Designing a minibinder against an oomycete decarboxylase

The surface covered by this binder combined nonpolar patches on helices, loops with exposed backbone groups, and scattered charged side chains. It belongs to 2-oxo-4-hydroxy-4-carboxy-5-ureidoimidazoline decarboxylase from Oomycota, which the 68-residue minibinder met mainly with its first two helices. All structures here were computer models, and every effect on binding was predicted from them rather than measured.

Target sequence: MNAPTVEPLNHLPADELAKKLLYCCGSQAWVQRMLTARPYLSMDDLIAKAAAADAQLSHADWKEAFAAHPEIGTKSKAISKWEAQEQRGASTAAETTLDQLAAGNQDYKARFGYIYIVCATGKSADEMLQILQRRLTHSAADELPVAAHEQSKITIIRLRKLVDEYVAS

Starting binder: SNLSFIEVAMIVLARYFKRFLADPNDEDIKEAMINIYKYLQFDYMPEEFSDDDLELFAQIEDYFPHLR

Folding the sequences together gives this model.
Amino acid sequence: MNAPTVEPLNHLPADELAKKLLYCCGSQAWVQRMLTARPYLSMDDLIAKAAAADAQLSHADWKEAFAAHPEIGTKSKAISKWEAQEQRGASTAAETTLDQLAAGNQDYKARFGYIYIVCATGKSADEMLQILQRRLTHSAADELPVAAHEQSKITIIRLRKLVDEYVAS
Amino acid sequence: SNLSFIEVAMIVLARYFKRFLADPNDEDIKEAMINIYKYLQFDYMPEEFSDDDLELFAQIEDYFPHLR
């Protein structure tokens, strides 16, 4: 029964809901379309309206959404030196994996002009690296829809989290 | 071998926090730690984190309350 769980969103002041929706998807165009789509009738209706809003986004709107994500930064030379001096089994492997993702993200940004967006739910770190390498072979035209689809999956996860926060409170 | 991204990132975050506690004036480790923290907080749901992960976030937030 989904209807009671979304109802608090219908009663929020528009500016308050806009801030919460912006956390779900960083495109102002998406947020505005979601505000106009109230009232939400159920979780399924909320998700359907989010997908309808996604369908109306321009390339610039998608890139705005991607830019709202933080990225793993590259390490300073001081940190890299410290890590090499204090090598530790599992920690060394984890640090290497994050280095590879950070470097891959820099390559991805250089090629496409926006950061590597991937919905990480259910994926190993090695899978995320493999996906990144495969997506680096795409043309810019083929890659943008792939990145947008990943953003859409993240948006749905965050909408569920937003609804759950009101149920839990 | 099959560590999730979250497990990988939390191992690194814990190591950086331990280093930060040993040398709180090291701005390089502080910046690296906060970068990983922000990445994890933005892109992942709370239920994806273990109790130990949530405890580490709470300890970091005690030092940096503005990150809450």
């Amino acid at each position: 029964m989904n209807a009671p769980t979304v109802e608090p969103l219908n009663h929020l002041p528009a500016d308050e809901l806009a801030k919460k929706l912006l956390y779900c998807c960083g495109s102002q165009a998406w947020v505005q379309r979601m505000l106009t789509a109230r009232p939400y009738l159920s979780m399924d209706d909320l998700i359907a309206k989010a997908a309808a809003a996604d369908a109306q986004l321009s390339h610039a709107d998608w890139k705005e959404a991607f830019a709202a994500h933080p990225e793993i930064g590259t390490k300073s030379k001081a940190i890299s030196k410290w890590e090499a001096q204090e090598q530790r089994g599992a920690s060394t492997a984890a640090e290497t994996t994050l280095d590879q993702l950070a470097a891959g993200n820099q390559d991805y940004k250089a090629r496409f002009g926006y950061i590597y967006i991937v919905c990480a739910t259910g994926k190993s770190a090695d899978e995320m690296l493999q996906i990144l390498q495969r997506r680096l072979t795409h043309s810019a035209a083929d890659e943008l829809p792939v990145a947008a689809h990943e953003q859409s999956k993240i948006t749905i996860i965050r909408l569920r989290k937003l609804v759950d926060e009101y149920v839990a409170s | 071998s099959n560590l999730s991204f979250i497990e990988v990132a939390m191992i690194v975050l814990a190591r950086y926090f331990k280093r930060f506690l040993a040398d709180p004036n090291d701005e390089d480790i502080k910046e690296a730690m906060i970068n990983i923290y922000k990445y994890l907080q933005f892109d992942y749901m709370p239920e994806e984190f273990s109790d130990d992960d949530l405890e580490l976030f709470a300890q970091i937030e005690d030092y940096f309350p503005h990150l809450r």

Each round made substitutions in the incumbent, the best binder so far.

1. Tyrosine in place of Ser1, with asparagine in place of Glu48, came out far behind in the prediction. The original loop residues had only grazed target Asp126 and Thr121, respectively. The variant could not be placed reliably on the target, and those faint contacts did not explain so large a setback.

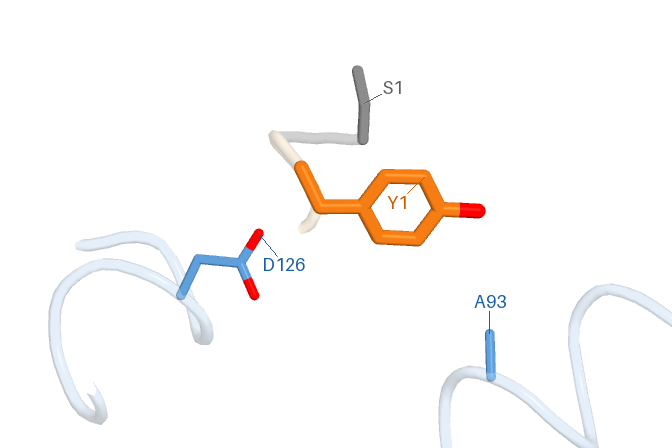
Tyrosine in place of Ser1, overlaid on the earlier pose near target Ala93 and Asp126, with the old side chain gray, the new one orange and target residues blue. Throughout, dashed lines are the polar contacts of just the one model drawn; the text follows the consensus of the predictions, so the two can differ.

2. With glutamine in place of Tyr39 and tyrosine in place of Phe42, the modelled interaction got weaker. On helix 2, Tyr39 had rested against target Pro70 and Ile72, and glutamine kept only Ile72. Phe42 had met target Tyr23, His69 and Pro70; tyrosine kept Tyr23 and made a backbone hydrogen bond to target Arg158. Losing both rings' contact with the proline probably hurt, though neither substitution was tested alone.

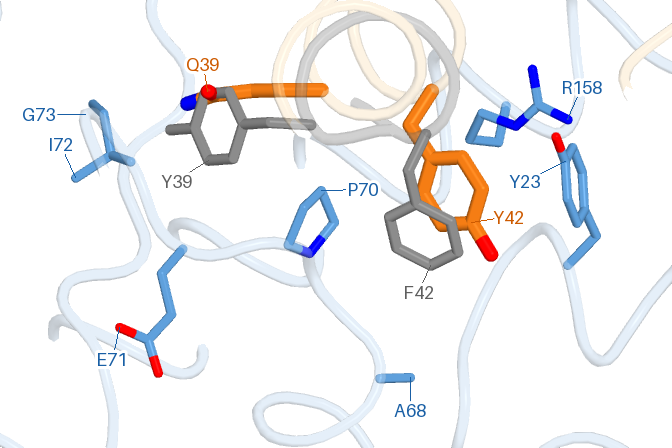
Glutamine in place of Tyr39 and tyrosine in place of Phe42, with target Tyr23, Pro70, Ile72 and Arg158.

3. Leucine in place of Tyr16 and serine in place of Glu48 left the design behind in the prediction. Tyr16, on helix 1, had lain against target Ile79, Trp82 and Glu83 and hydrogen-bonded to that glutamate. Neither new residue held a steady contact. Binder Asp28 and Ile29 also lost target Ile79, and a new salt bridge from binder Asp26 to target Lys81 apparently failed to compensate.

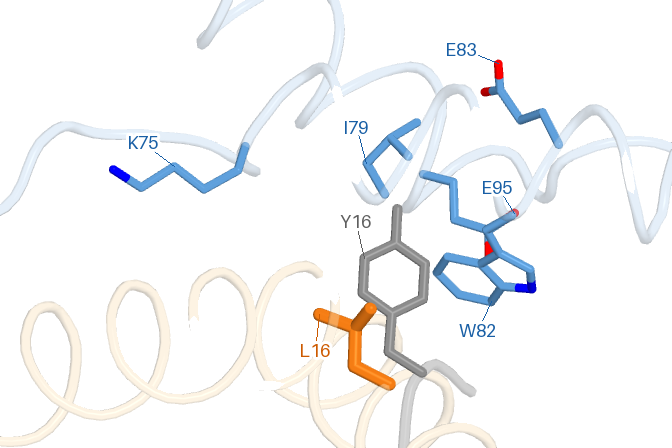
Leucine in place of Tyr16, with target Ile79, Trp82 and Glu83.

4. Valine in place of Arg19 weakened the modelled interaction. This helix 1 arginine had leaned on target Trp82, whereas valine touched both Trp82 and Ile79. Nearby, however, binder Tyr16 lost target Trp82 and Glu83, while binder Arg15 formed a salt bridge with Glu83. The cost may have come from that rearrangement, or from valine's poor fit to helical geometry.

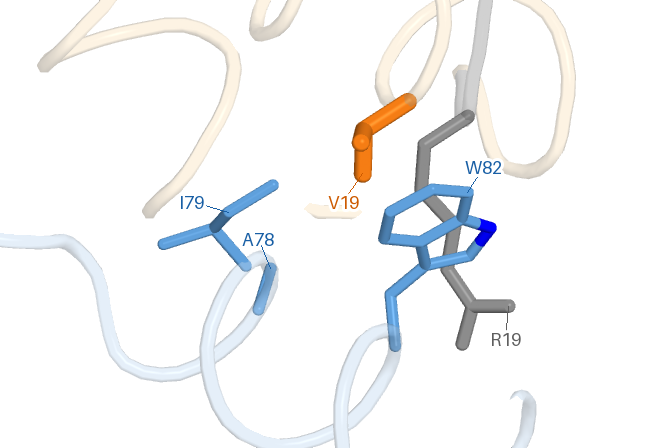
Valine in place of Arg19, with target Ala78, Ile79 and Trp82.

5. Threonine in place of Tyr16 came out behind in the prediction. It made no lasting contact where the ring had spanned target Ile79, Trp82 and Glu83. Threonine has a hydroxyl too, but on a much shorter side chain. Together with the leucine variant, this suggested that tyrosine's reach and broad face mattered in the starting design.

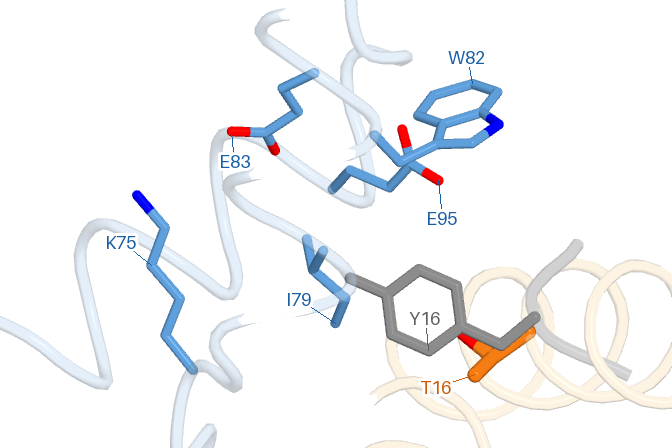
Threonine in place of Tyr16, with target Ile79, Trp82 and Glu83.

6. Proline in place of Lys38 made the modelled interaction far weaker. The lysine had merely brushed target Pro70, yet the variant had no dependable placement. Proline lacks the amide hydrogen that a helix needs, so it plausibly distorted helix 2 among the interface residues Asn35, Tyr39 and Phe42.

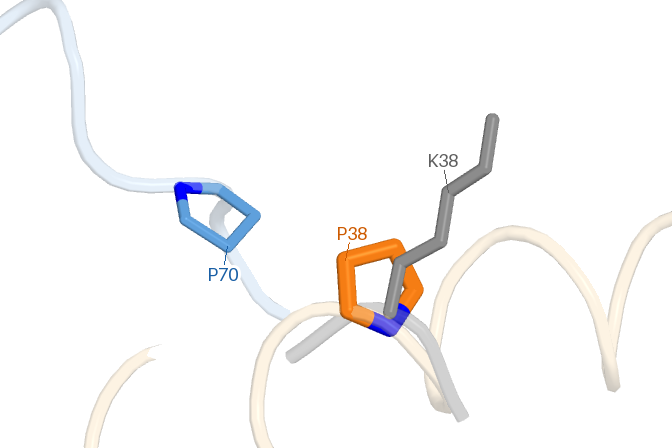
Proline in place of Lys38, overlaid on the earlier pose beside target Pro70.

7. Asparagine in place of Val12 left the prediction about level, so the incumbent stayed. From helix 1, valine had nestled against target Ala94, Glu95 and Leu98. Asparagine kept Leu98 and hydrogen-bonded to the backbone of Ala94. With other contacts both gained and lost, the polar bond seemed roughly to offset the reduced packing.

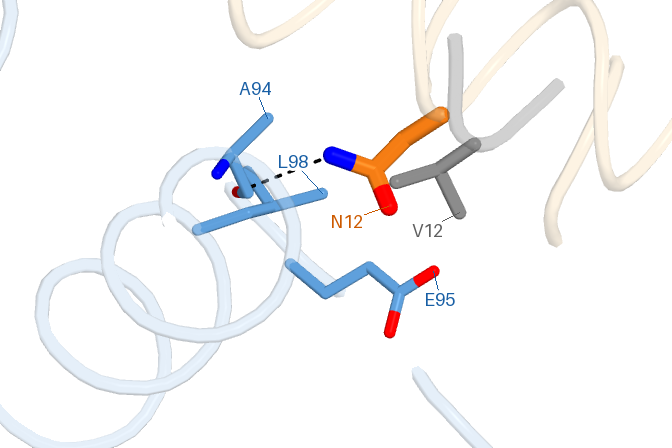
Asparagine in place of Val12, with target Ala94, Glu95 and Leu98.

8. Leucine in place of Ile11, paired with asparagine in place of Phe42, gave a weaker modelled interaction. Position 11, on helix 1, touched target Ala94 either way. Asn42 hydrogen-bonded to target Tyr23 but gave up His69 and Pro70, and binder Arg15 and Tyr16 lost target Trp82. The missing phenyl ring was the likelier cause, echoing round 2, although the pairing left that unproven.

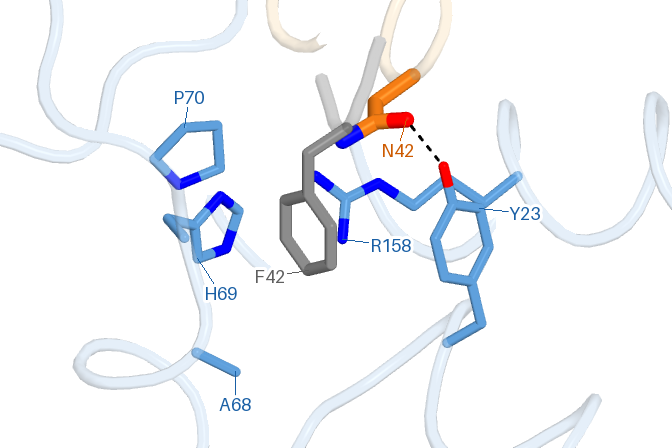
Asparagine in place of Phe42, with target Tyr23, His69 and Pro70.

9. Isoleucine in place of Arg19 fell behind in the prediction. Contact with target Trp82 survived, but binder Tyr16 lost that tryptophan and its hydrogen bond to target Glu83, which paired with binder Arg15. Valine had done much the same, suggesting that beta-branched side chains here unsettled their neighbours.

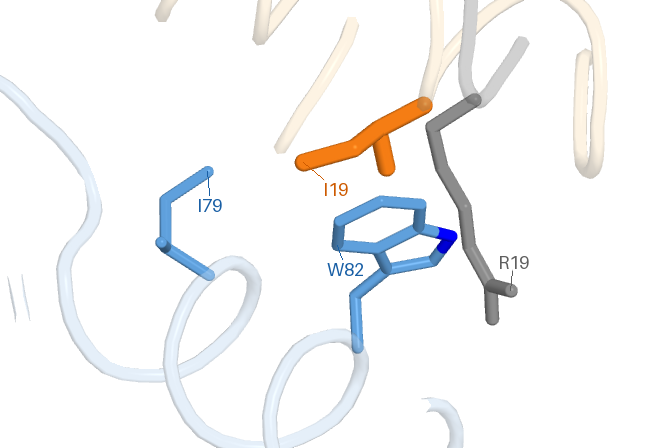
Isoleucine in place of Arg19, with target Ile79 and Trp82.

10. With threonine in place of Glu48, the modelled interaction weakened. A glancing contact between this loop position and target Thr121 disappeared. Farther off, binder Arg15 gained a salt bridge to target Glu86 and lost Trp82. The local contacts offered little explanation.

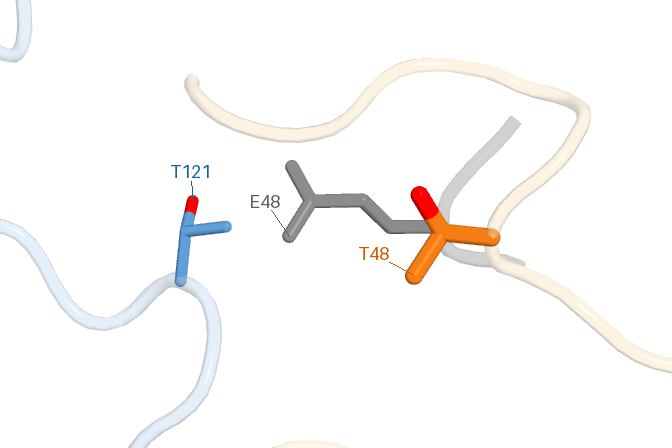
Threonine in place of Glu48, with target Thr121.

11. Glutamine in place of Ile29 finished roughly even in the prediction and was not kept. Isoleucine, on helix 2, had sat against target Ile79, while the polar glutamine only skimmed Ser76 and Trp82. Binder Arg15 exchanged packing against target Trp82 and Glu95 for a salt bridge to Glu86 and contacts with Ser91, which perhaps balanced the losses.

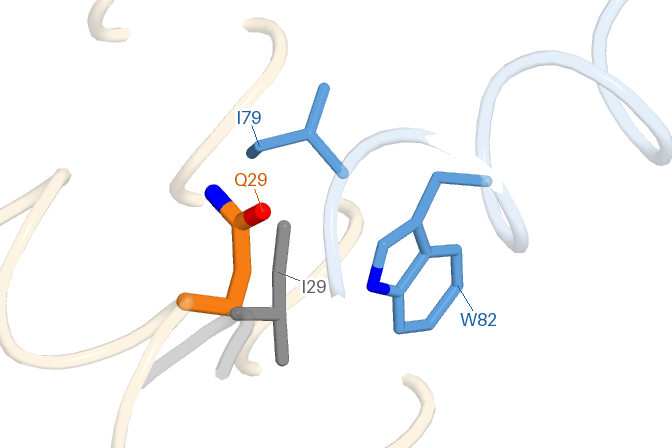
Glutamine in place of Ile29, with target Ile79 and Trp82.

12. Lysine in place of Arg15 came out ahead in the prediction and became the incumbent. From helix 1, arginine had touched target Trp82, hydrogen-bonded to the Glu86 backbone and formed a salt bridge with Glu95. Lysine kept the positive charge near this acidic patch but only brushed target Glu83, Ser91 and Thr92. Binder Tyr16 also lost packing against target Trp82 and Glu83. These contacts did not explain the gain, which may have arisen on helix 2, where Tyr39 and Asp43 newly met target His69.

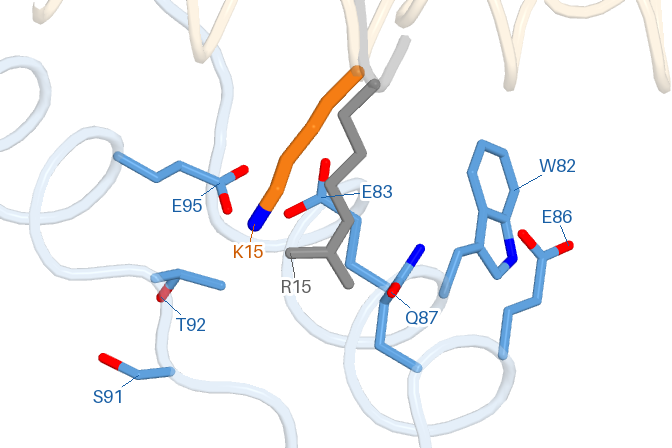
Lysine in place of Arg15, with target Trp82, Glu83, Glu86, Ser91, Thr92 and Glu95.

13. Methionine in place of Leu3 and phenylalanine in place of Tyr44 strengthened the modelled interaction, and both were carried forward. These loop positions kept their contacts: residue 3 bonded backbone to backbone with target Ala125, while residue 44 covered target Ala120 and made a backbone hydrogen bond to Lys161. Elsewhere, binder Ser1, Phe5 and Asp28 gained contacts with target Asp126, Ala120 and Ser76, respectively. The binder may have settled more snugly, but neither substitution could be credited alone.

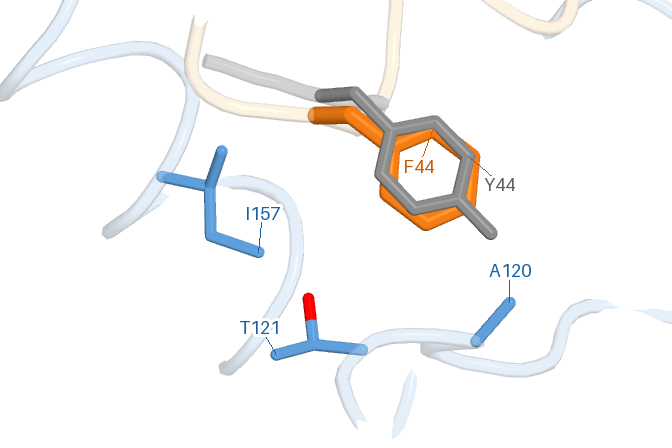
Phenylalanine in place of Tyr44, with target Ala120, Thr121 and Ile157.

14. Glutamine in place of Phe5, with isoleucine in place of Val12, landed far behind in the prediction. Phe5, early in helix 1, had occupied a nonpolar patch formed by target Leu98, Leu101, Ala120 and Met128. Glutamine preserved the backbone hydrogen bond to target Lys123 but lost both leucines. Since Ile12 kept all of valine's partners, the polar replacement for the ring was the main suspect, though the bulkier isoleucine could have contributed.

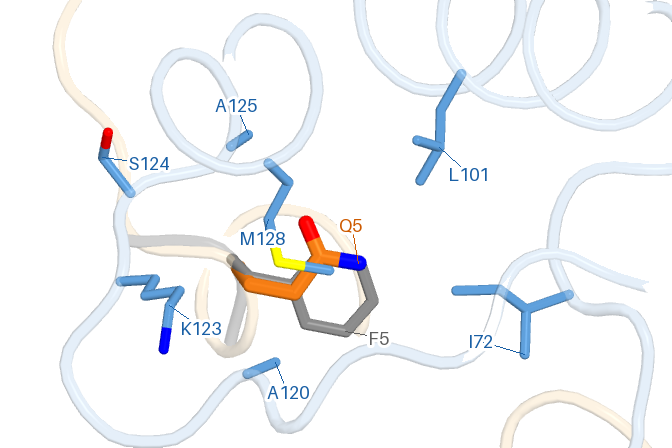
Glutamine in place of Phe5, with target Leu101, Ala120, Lys123 and Met128.

15. With glutamine in place of Asp43, the modelled interaction got stronger, and this variant took over as incumbent. At the end of helix 2, aspartate had hydrogen-bonded to target His69 and touched Ile154. Glutamine retained Ile154, lay against target Ala120 and hydrogen-bonded to the backbone of Val118 and Ala120. Its extra length and neutral amide, which can donate as well as accept hydrogen bonds, probably suited that loop better.

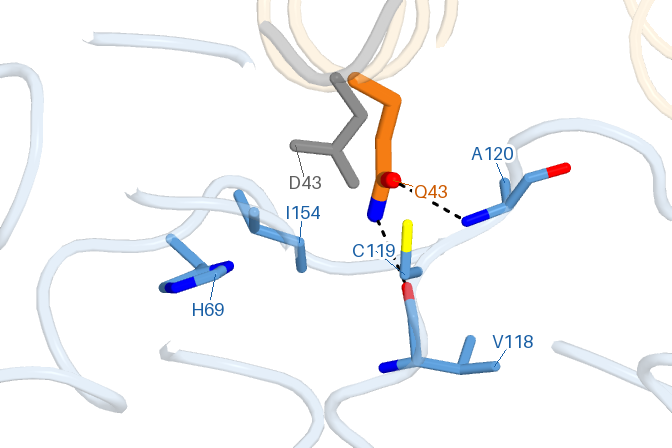
Glutamine in place of Asp43, with target His69, Val118, Ala120 and Ile154.

16. Leucine in place of Asp28 left the modelled interaction essentially unchanged, and the incumbent stood. This helix 2 position kept target Ile79 and traded Ser76 for Ala78. A more nonpolar contact here apparently offered no net advantage.

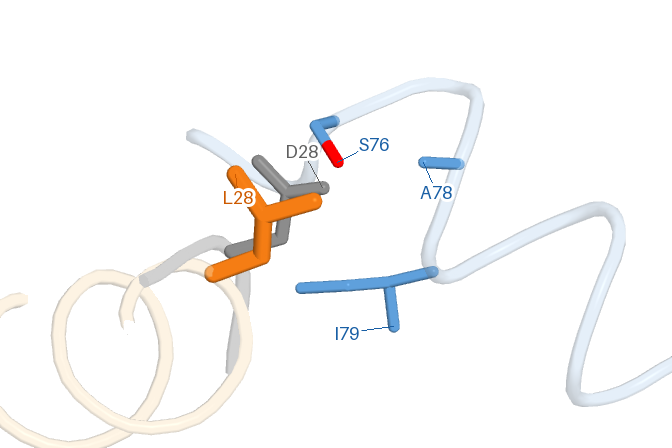
Leucine in place of Asp28, with target Ser76, Ala78 and Ile79.

The best design was the one from round 15, which carried Met3, Lys15, Gln43 and Phe44. It came out far ahead of the starting binder in the prediction, with a confidently modelled interface.

Final binder: SNMSFIEVAMIVLAKYFKRFLADPNDEDIKEAMINIYKYLQFQFMPEEFSDDDLELFAQIEDYFPHLR

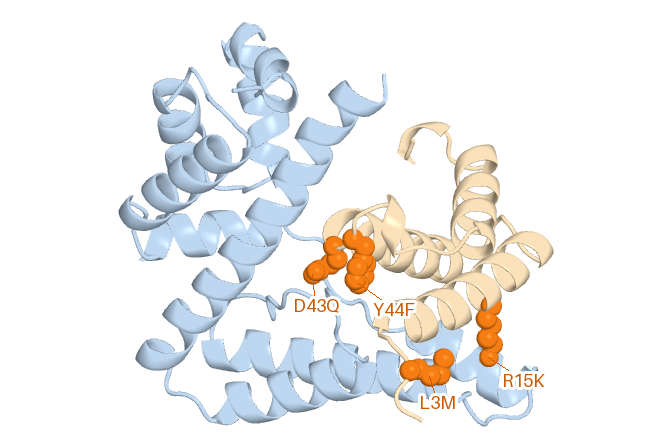
The final complex, with the target pale blue, the binder pale orange and side chains that differ from the start as orange spheres.

Against this target, the predictions favored aromatic side chains on nonpolar patches: binder Phe5 against target Leu98, Leu101 and Met128, and binder Tyr39 and Phe42 around target Pro70, although that evidence came from paired substitutions. At the target's Ala120 loop, they favored an amide that reached the backbone, binder Gln43, with Phe44 beside it and Met3 bonding farther along to target Ala125.

Near the acidic patch, lysine was preferred to arginine at binder position 15, and in the final model it formed salt bridges with target Glu83 and Glu95. Binder Arg19 did better against target Trp82 than beta-branched residues. Binder Tyr16 and Glu48 were worth keeping in the starting design, though neither held a steady contact in the final one. Positions 12, 28 and 29 each tolerated a change of polarity. The predictions argued against proline within helix 2, against trading interface rings for smaller polar groups, and against assuming that a residue with little target contact was free to change.